Reshaping a minibinder against a pentapeptide repeat protein

The binder covered a largely hydrophobic surface, made of a short helical stretch and nearby loops, toward the C-terminal end of a pentapeptide repeat-containing protein from Candidatus Uhrbacteria. All structures and changes in binding described here were computed, and none was checked by measurement.

Target sequence: MAGGSVHLRSFSDCRFVRCIFSGCDLTGSTFSDCTFEQCDLSGVKLVDCGLRQVRFVRSKLLGVDFTRCTINFFALSFDDCLVESCNFSGLPMKGTKFLDSIVRECVFGRTNLSKSSFERTDLSDSVFHDANLSEADFSRAKNYAICPTTNKVAKAKFSLPEAVSLLRGLDIELE

Starting binder, 80 residues: GKRDRDEYYRAQLRDYKRMRRETREARPYLKRLLARIERSGKYSKRAVDMVKAYIEQGAEQLVDLKREKREARAEYKRAQ

Predicted starting complex, target first:
């Protein structure tokens, strides 16, 4: 087991470094205060999985469905990660950080992302639908397409000039 | 290593310079846009207010970028 001590189906205070979990079935496992650094978690199965204060650093997550995770104490962060084709719909993700990352082709339907951060993150082809983005920080984020009438964006921070793209959701034709 | 840290910091500086330029250029564009949408009279108060808020945001954003550049330099120096 890379990075720490292990109890049966429970990992606490573990640091996983350069581990390949691609395609692994993590059903029923719980990760508390764990870090995944330079790991590949593409295609992992997370049914009934607890992710409780889990940090991903310089890691790759392709095609991961987080919607099947248990929601009690659910908390993640991503730093310098590739997160592509992942589903975060319906999750309690208040304060979640996606920093210096590529978050491409992901779905945030009905996701609570209040006070979250997407600083310096590329959001190409990611979808926000009925999401709570109140007080979220999109400073220096790019390639987002967020409709301010179908998402809650009160007090969210958007950097110029990219912020101008939100005006399209209010039917303003841009030059 | 040191080379990696130097390159990361140089990339941050390039980003700050680009964003400062783009932020300054956005203000005259937004003022022209505001004049057009107010003259047309067909846009909601929310739309007009959002454009007005973006015009005001430009000055705040420049202050934030300067502070963030200063913080990045301090972090870089500590890593030396």
């Amino acid at each position: 087991m890379a990075g720490g001590s292990v109890h049966l189906r429970s990992f606490s205070d573990c640091r996983f470094v350069r581990c390949i979990f691609s395609g692994c079935d993590l059903t029923g496992s719980t990760f508390s205060d764990c870090t995944f650094e330079q790991c590949d978690l593409s295609g992992v199965k997370l049914v009934d999985c607890g992710l409780r204060q889990v940090r991903f650093v310089r890691s790759k997550l392709l095609g991961v469905d987080f919607t099947r995770c248990t929601i009690n104490f659910f908390a993640l962060s991503f730093d310098d990660c590739l997160v592509e084709s992942c589903n975060f719909s319906g999750l309690p993700m208040k304060g979640t950080k996606f920093l210096d990352s590529i978050v491409r082709e992901c779905v945030f339907g009905r996701t609570n992302l209040s006070k979250s951060s997407f600083e310096r993150t590329d959001l190409s082809d990611s979808v926000f639908h009925d999401a709570n983005l109140s007080e979220a920080d999109f400073s220096r984020a790019k390639n987002y397409a967020i409709c301010p009438t179908t998402n809650k964006v009160a007090k969210a921070k958007f950097s110029l000039p990219e912020a101008v793209s939100l005006l399209r959701g209010l039917d303003i034709e841009l030059e | 290593g040191k080379r990696d840290r130097d390159e990361y910091y140089r990339a941050q500086l390039r980003d700050y310079k680009r964003m400062r330029r783009e932020t300054r250029e956005a203000r005259p564009y937004l003022k022209r846009l505001l004049a057009r949408i107010e003259r047309s009279g067909k846009y909601s108060k929310r739309a007009v207010d959002m454009v007005k808020a973006y015009i005001e945001q430009g000055a705040e954003q420049l202050v934030d970028l300067k502070r963030e550049k200063r913080e990045a330099r301090a972090e870089y120096k500590r890593a030396q």

The binder's first helix lay against target L160, P161 and I172, and its second against target A163, L167 and L170. Each trial made its substitutions in the parent sequence, meaning the best design up to that point, and was compared with it.

Trial 1. The variant with E22A and L33T, both in the first helix, was predicted to bind far more loosely than the parent sequence. Binder E22 had rested against target P161, and L33 against target I172. The variant could not be placed reliably, but both substitutions shortened a contacting side chain, which probably cost packing.

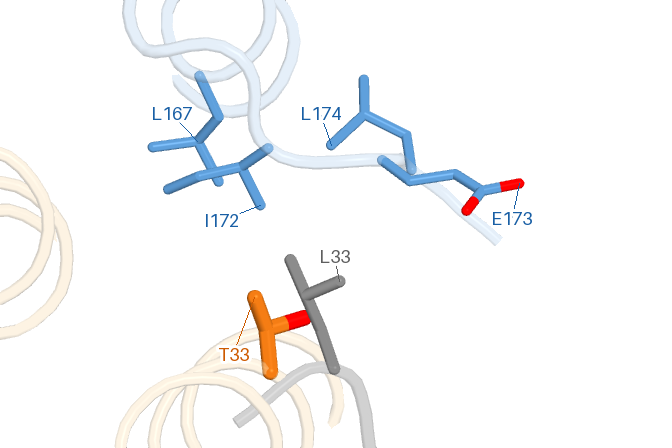
L33T near target L167, I172, E173 and L174, with the old side chain in gray, the new one in orange and target residues in blue. The close-ups each come from a single predicted structure, whose polar contacts are dashed; the text goes by what most predictions agree on, which may be fewer bonds.

Trial 2. Against the target, the L33N and A47P variant was predicted to perform worse. Both original residues had touched target I172, and A47, in the second helix, also met target L170. No dependable binding arrangement emerged. Asparagine is a polar replacement for leucine and proline disrupts helical hydrogen bonding, so either could have been responsible.

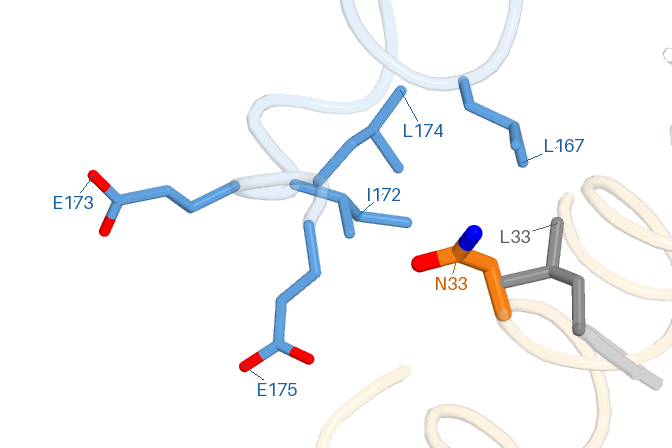
L33N near target L167, I172, L174 and E175.

Trial 3. The sequence containing I37V and M50L bound more loosely in the prediction. Binder I37 had sat against target I172, and M50 against target L167 and L170. Both substitutions preserved hydrophobicity, so reach or shape may have mattered, although the variant's position was too uncertain to tell.

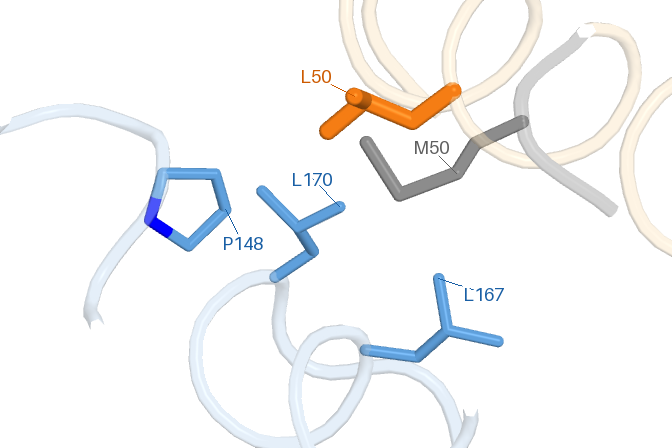
M50L near target P148, L167 and L170.

Trial 4. For T23Y with R36K, both in the first helix, the prediction was much looser binding. Binder T23 had only grazed target L160, while R36 hydrogen-bonded to the backbone of target E173. The modelled placement was unreliable. Tyrosine may have been too bulky, or lysine may have lacked arginine's reach and hydrogen-bonding geometry.

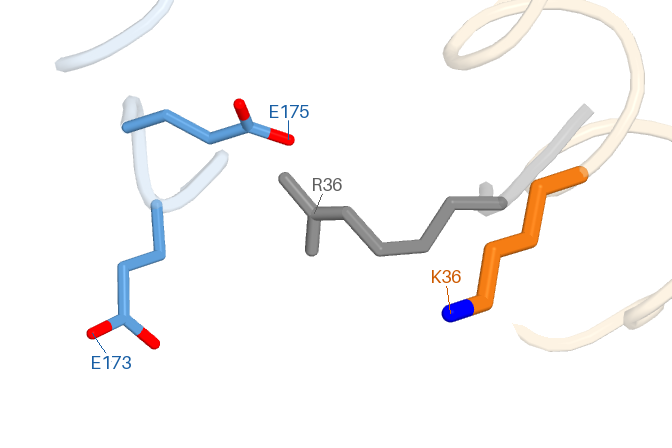
R36K near target E173 and E175, with the variant overlaid on the earlier design's pose.

Trial 5. The Y54L, I55L and Q61E variant, altered only in the second helix, was predicted to outperform the parent sequence. Binder L54 still packed against target A163 and L167, giving up tyrosine's contact with L160 and its hydrogen bond to the A163 backbone. E61 exchanged glutamine's contacts with target S159 and L160 for a salt bridge to target R140. Position 55 had no lasting contact either way. Binder T23 and A26 now settled against target L160, and R46 against target T149. Charge pairing and a closer fit were both plausible contributors, and all three substitutions were carried forward.

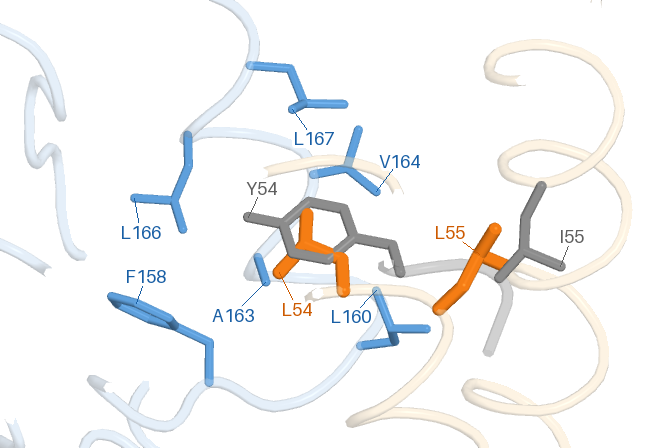
Y54L and I55L near target F158, L160, A163 and L167.

Trial 6. The sequence containing T23N and L65A was predicted to bind far more weakly. Binder T23 had been packing against target L160, whereas L65, in the second helix, only brushed target R140. With no trustworthy model of the complex, losing threonine's compact, branched shape was only a possible explanation.

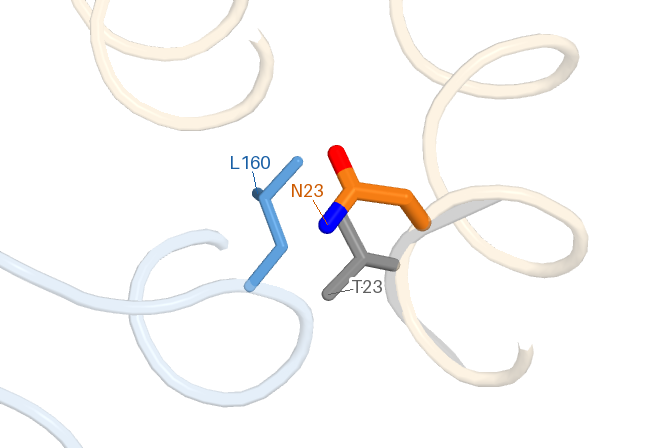
T23N near target L160.

Trial 7. Q57E with K69S, both in the second helix, came out weaker in predicted binding. Binder Q57 had hydrogen-bonded to the backbones of target A156 and F158. Glutamate kept the F158 bond and leaned on target K157, but lost the A156 bond, perhaps because a carboxylate cannot donate hydrogen bonds as an amide does. Position 69 stayed off the interface.

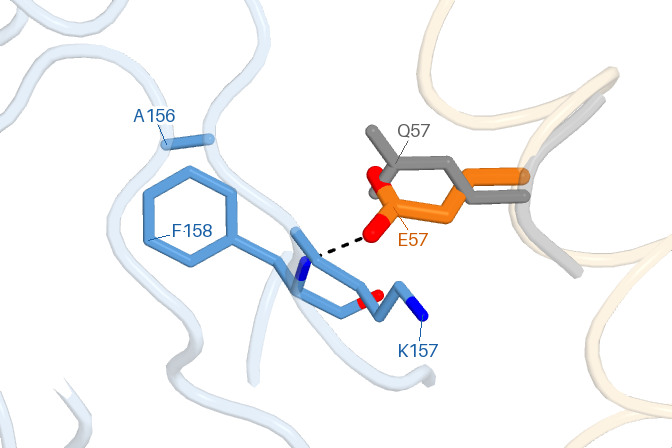
Q57E near target A156, K157 and F158.

Trial 8. The I37V and R46Y variant was predicted to perform on par with the parent sequence. Binder Y46, early in the second helix, kept the contact with target L170 and traded T149 for packing and a backbone hydrogen bond at target P148. Meanwhile, V37 scarcely reached target I172, and binder A47 lost touch with it. A gain and a loss may have cancelled, and neither substitution was kept.

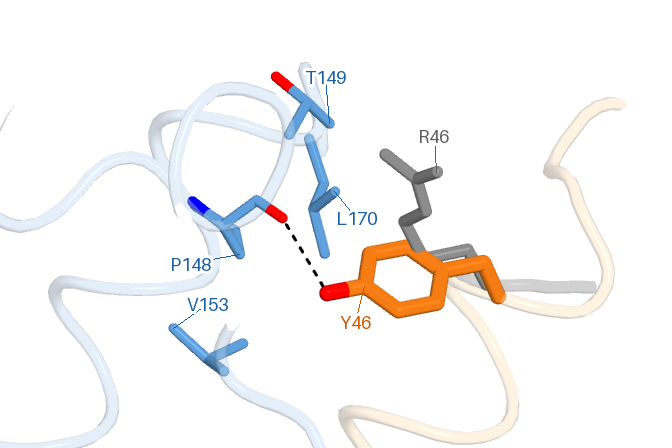
R46Y near target P148, T149 and L170.

Trial 9. The sequence containing R46Q and A72L bound more tightly in the prediction. Like tyrosine, binder Q46 gave up target T149, kept L170 and hydrogen-bonded to the P148 backbone. Binder T23 also gained a hydrogen bond to the backbone of target L160. Position 72, far along the second helix, made no stable contact before or after. The new hydrogen bonds offered the likeliest explanation, although R46Q was never tried alone. Both substitutions joined the parent sequence.

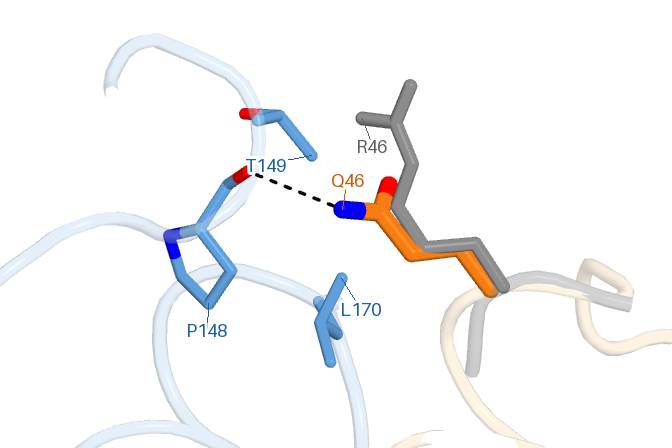
R46Q near target P148, T149 and L170.

Trial 10. For T23S, A47G and E61R together, the prediction was far looser binding, and the variant found no convincing position on the target. Serine lacked the methyl group of T23 beside target L160. Glycine removed the side chain that met target L170 and I172, and it also tends to destabilize helices. Arginine put a positive charge where E61 had paired with target R140. Any of these could have hurt.

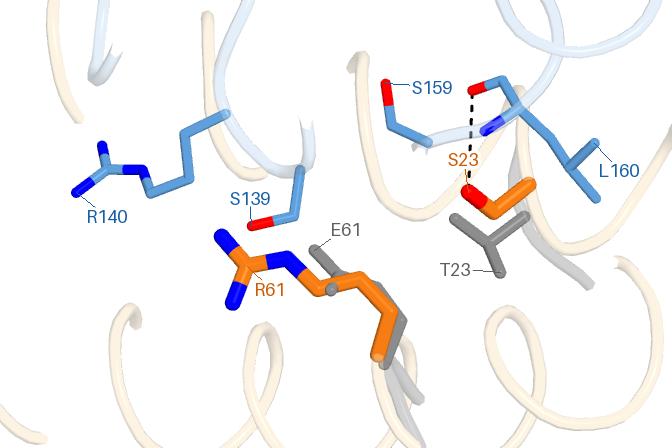
E61R and T23S near target R140, S159 and L160.

Trial 11. The E22M, Y29W and L33W variant was predicted to perform far worse. Along the first helix, M22 still met target P161, and W29 exchanged tyrosine's hydrogen bond to the target E175 backbone for packing on V164 and L174. W33 spread from target I172 onto E173 and L174. However, binder R36 lost its bond to target E173, Q46 left L170 and A47 left I172. The large rings may have propped the binder away from its established contacts.

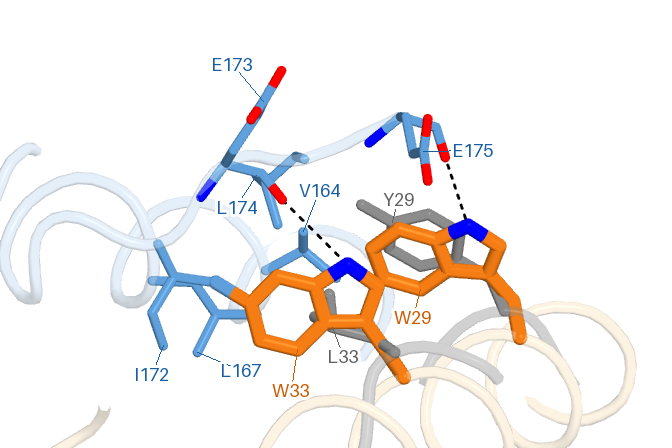
L33W and Y29W near target V164, I172, L174 and E175.

Trial 12. The sequence containing I37P and A47L was expected to bind much more loosely. Both positions lost target I172, although L47 kept L170. Binder A26 came away from target L160 and P161, and Y29 lost its bond to E175, while M19 picked up target P161 and E61 added packing on R140. Proline may have distorted the first helix, or leucine crowded a space suited to alanine.

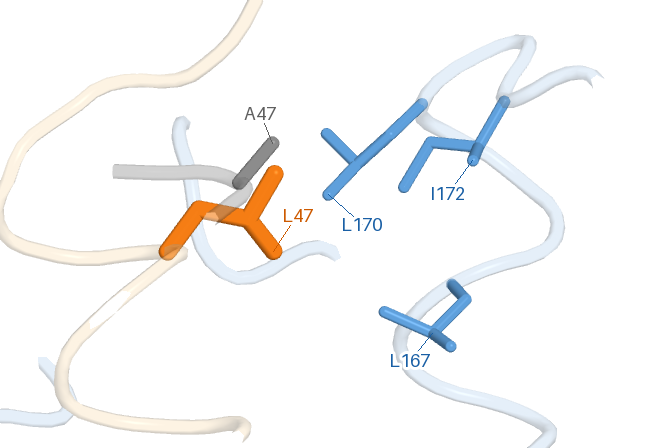
A47L near target L167, L170 and I172.

Trial 13. L33N with Q57K was looser than the parent sequence by prediction. Binder N33 left target I172 for L174 and a hydrogen bond to the E175 backbone. K57 lost both of glutamine's backbone bonds and only skimmed target F158. The first helix apparently shifted: T23 lost its bond to target L160, and A26 left L160 and P161. Binder M19 reached target P161 and R18 formed a salt bridge with target E162, but binder E22 also came near that negative charge. The new contacts seemingly did not repay the losses.

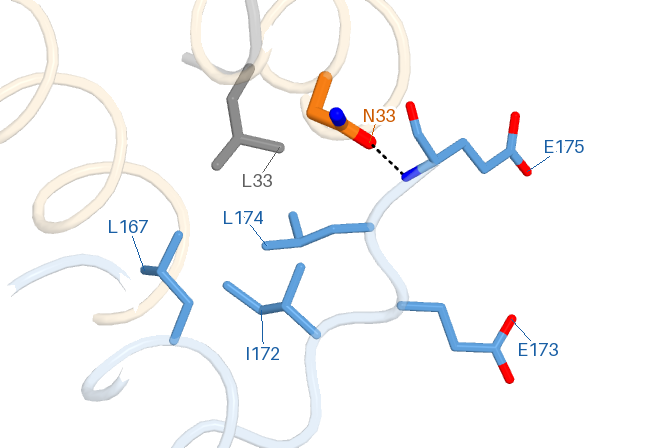
L33N near target I172, L174 and E175.

Trial 14. The Y29W and Q57F variant was predicted to perform far worse. Binder W29 again traded the target E175 bond for V164 and L174, while F57 lay against target F158 without glutamine's hydrogen bonds. Binder M50 gained target L166 and D64 paired with target K157, but A26 lost P161 and I37 lost I172. Aromatic packing appeared to be a poor exchange for backbone hydrogen bonds here.

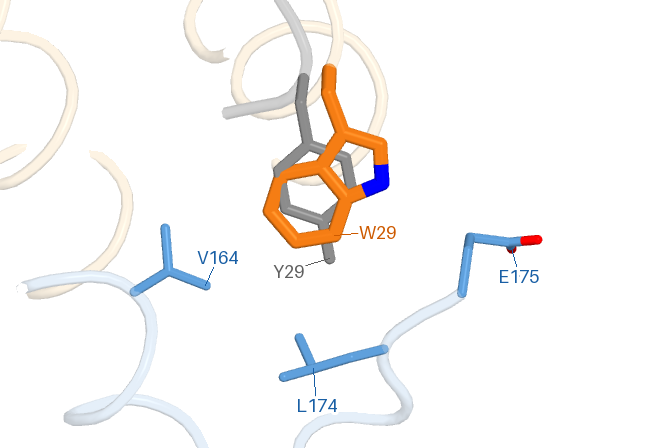
Y29W near target V164, L174 and E175.

Trial 15. The sequence containing A53L and K69S was predicted to bind more tightly. In the second helix, A53 had made no regular contact, and leucine only just reached target A156. Neighboring binder L54 gained packing on target F158, while position 69 remained away from the target. These modest changes did not fully explain the result. Both substitutions were kept.

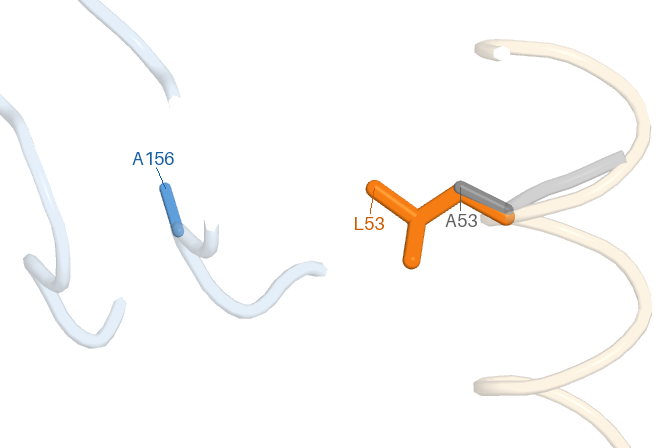
A53L near target A156.

The best design overall came from trial 15 and carried R46Q, A53L, Y54L, I55L, Q61E, K69S and A72L. It was predicted to bind far better than the starting binder, with a confidently modelled interface.

Final binder: GKRDRDEYYRAQLRDYKRMRRETREARPYLKRLLARIERSGKYSKQAVDMVKLLLEQGAEELVDLKRESRELRAEYKRAQ

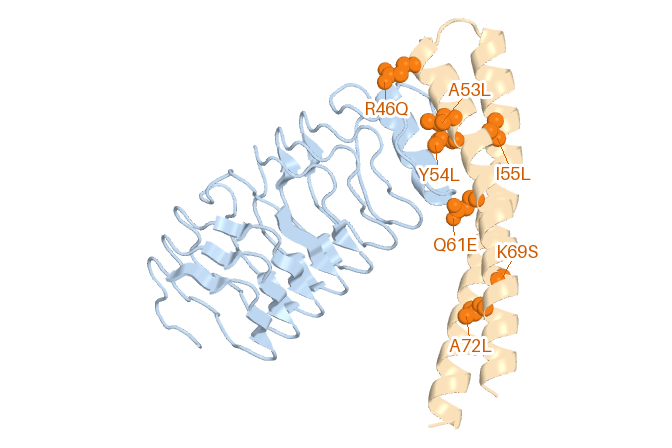
The final complex, with the target in pale blue, the binder in pale orange and side chains that differ from the start as orange spheres.

Substitutions always came in groups, so preferences at single positions remained inferences. The predictions favored a close-fitting hydrophobic center: binder L33, I37 and Y43 around target I172, a small A47 against L170 and I172, and M50, V51 and L54 over L167. Binder A26 and L30 covered target L160, with E22 and A26 against P161.

Around that center, the predictions favored side chains that hydrogen-bonded to target backbone: binder T23 to L160, R36 to E173, Q46 to P148, and Q57 to A156 and F158. They also favored acidic residues at binder positions 61 and 68, facing target R140. Going by the variants with weaker predicted binding, the things to avoid were proline or glycine at helical contact positions, tryptophan at 29 or 33, polar residues at 33, a positive charge at 61, and replacing T23, A47 or Q57.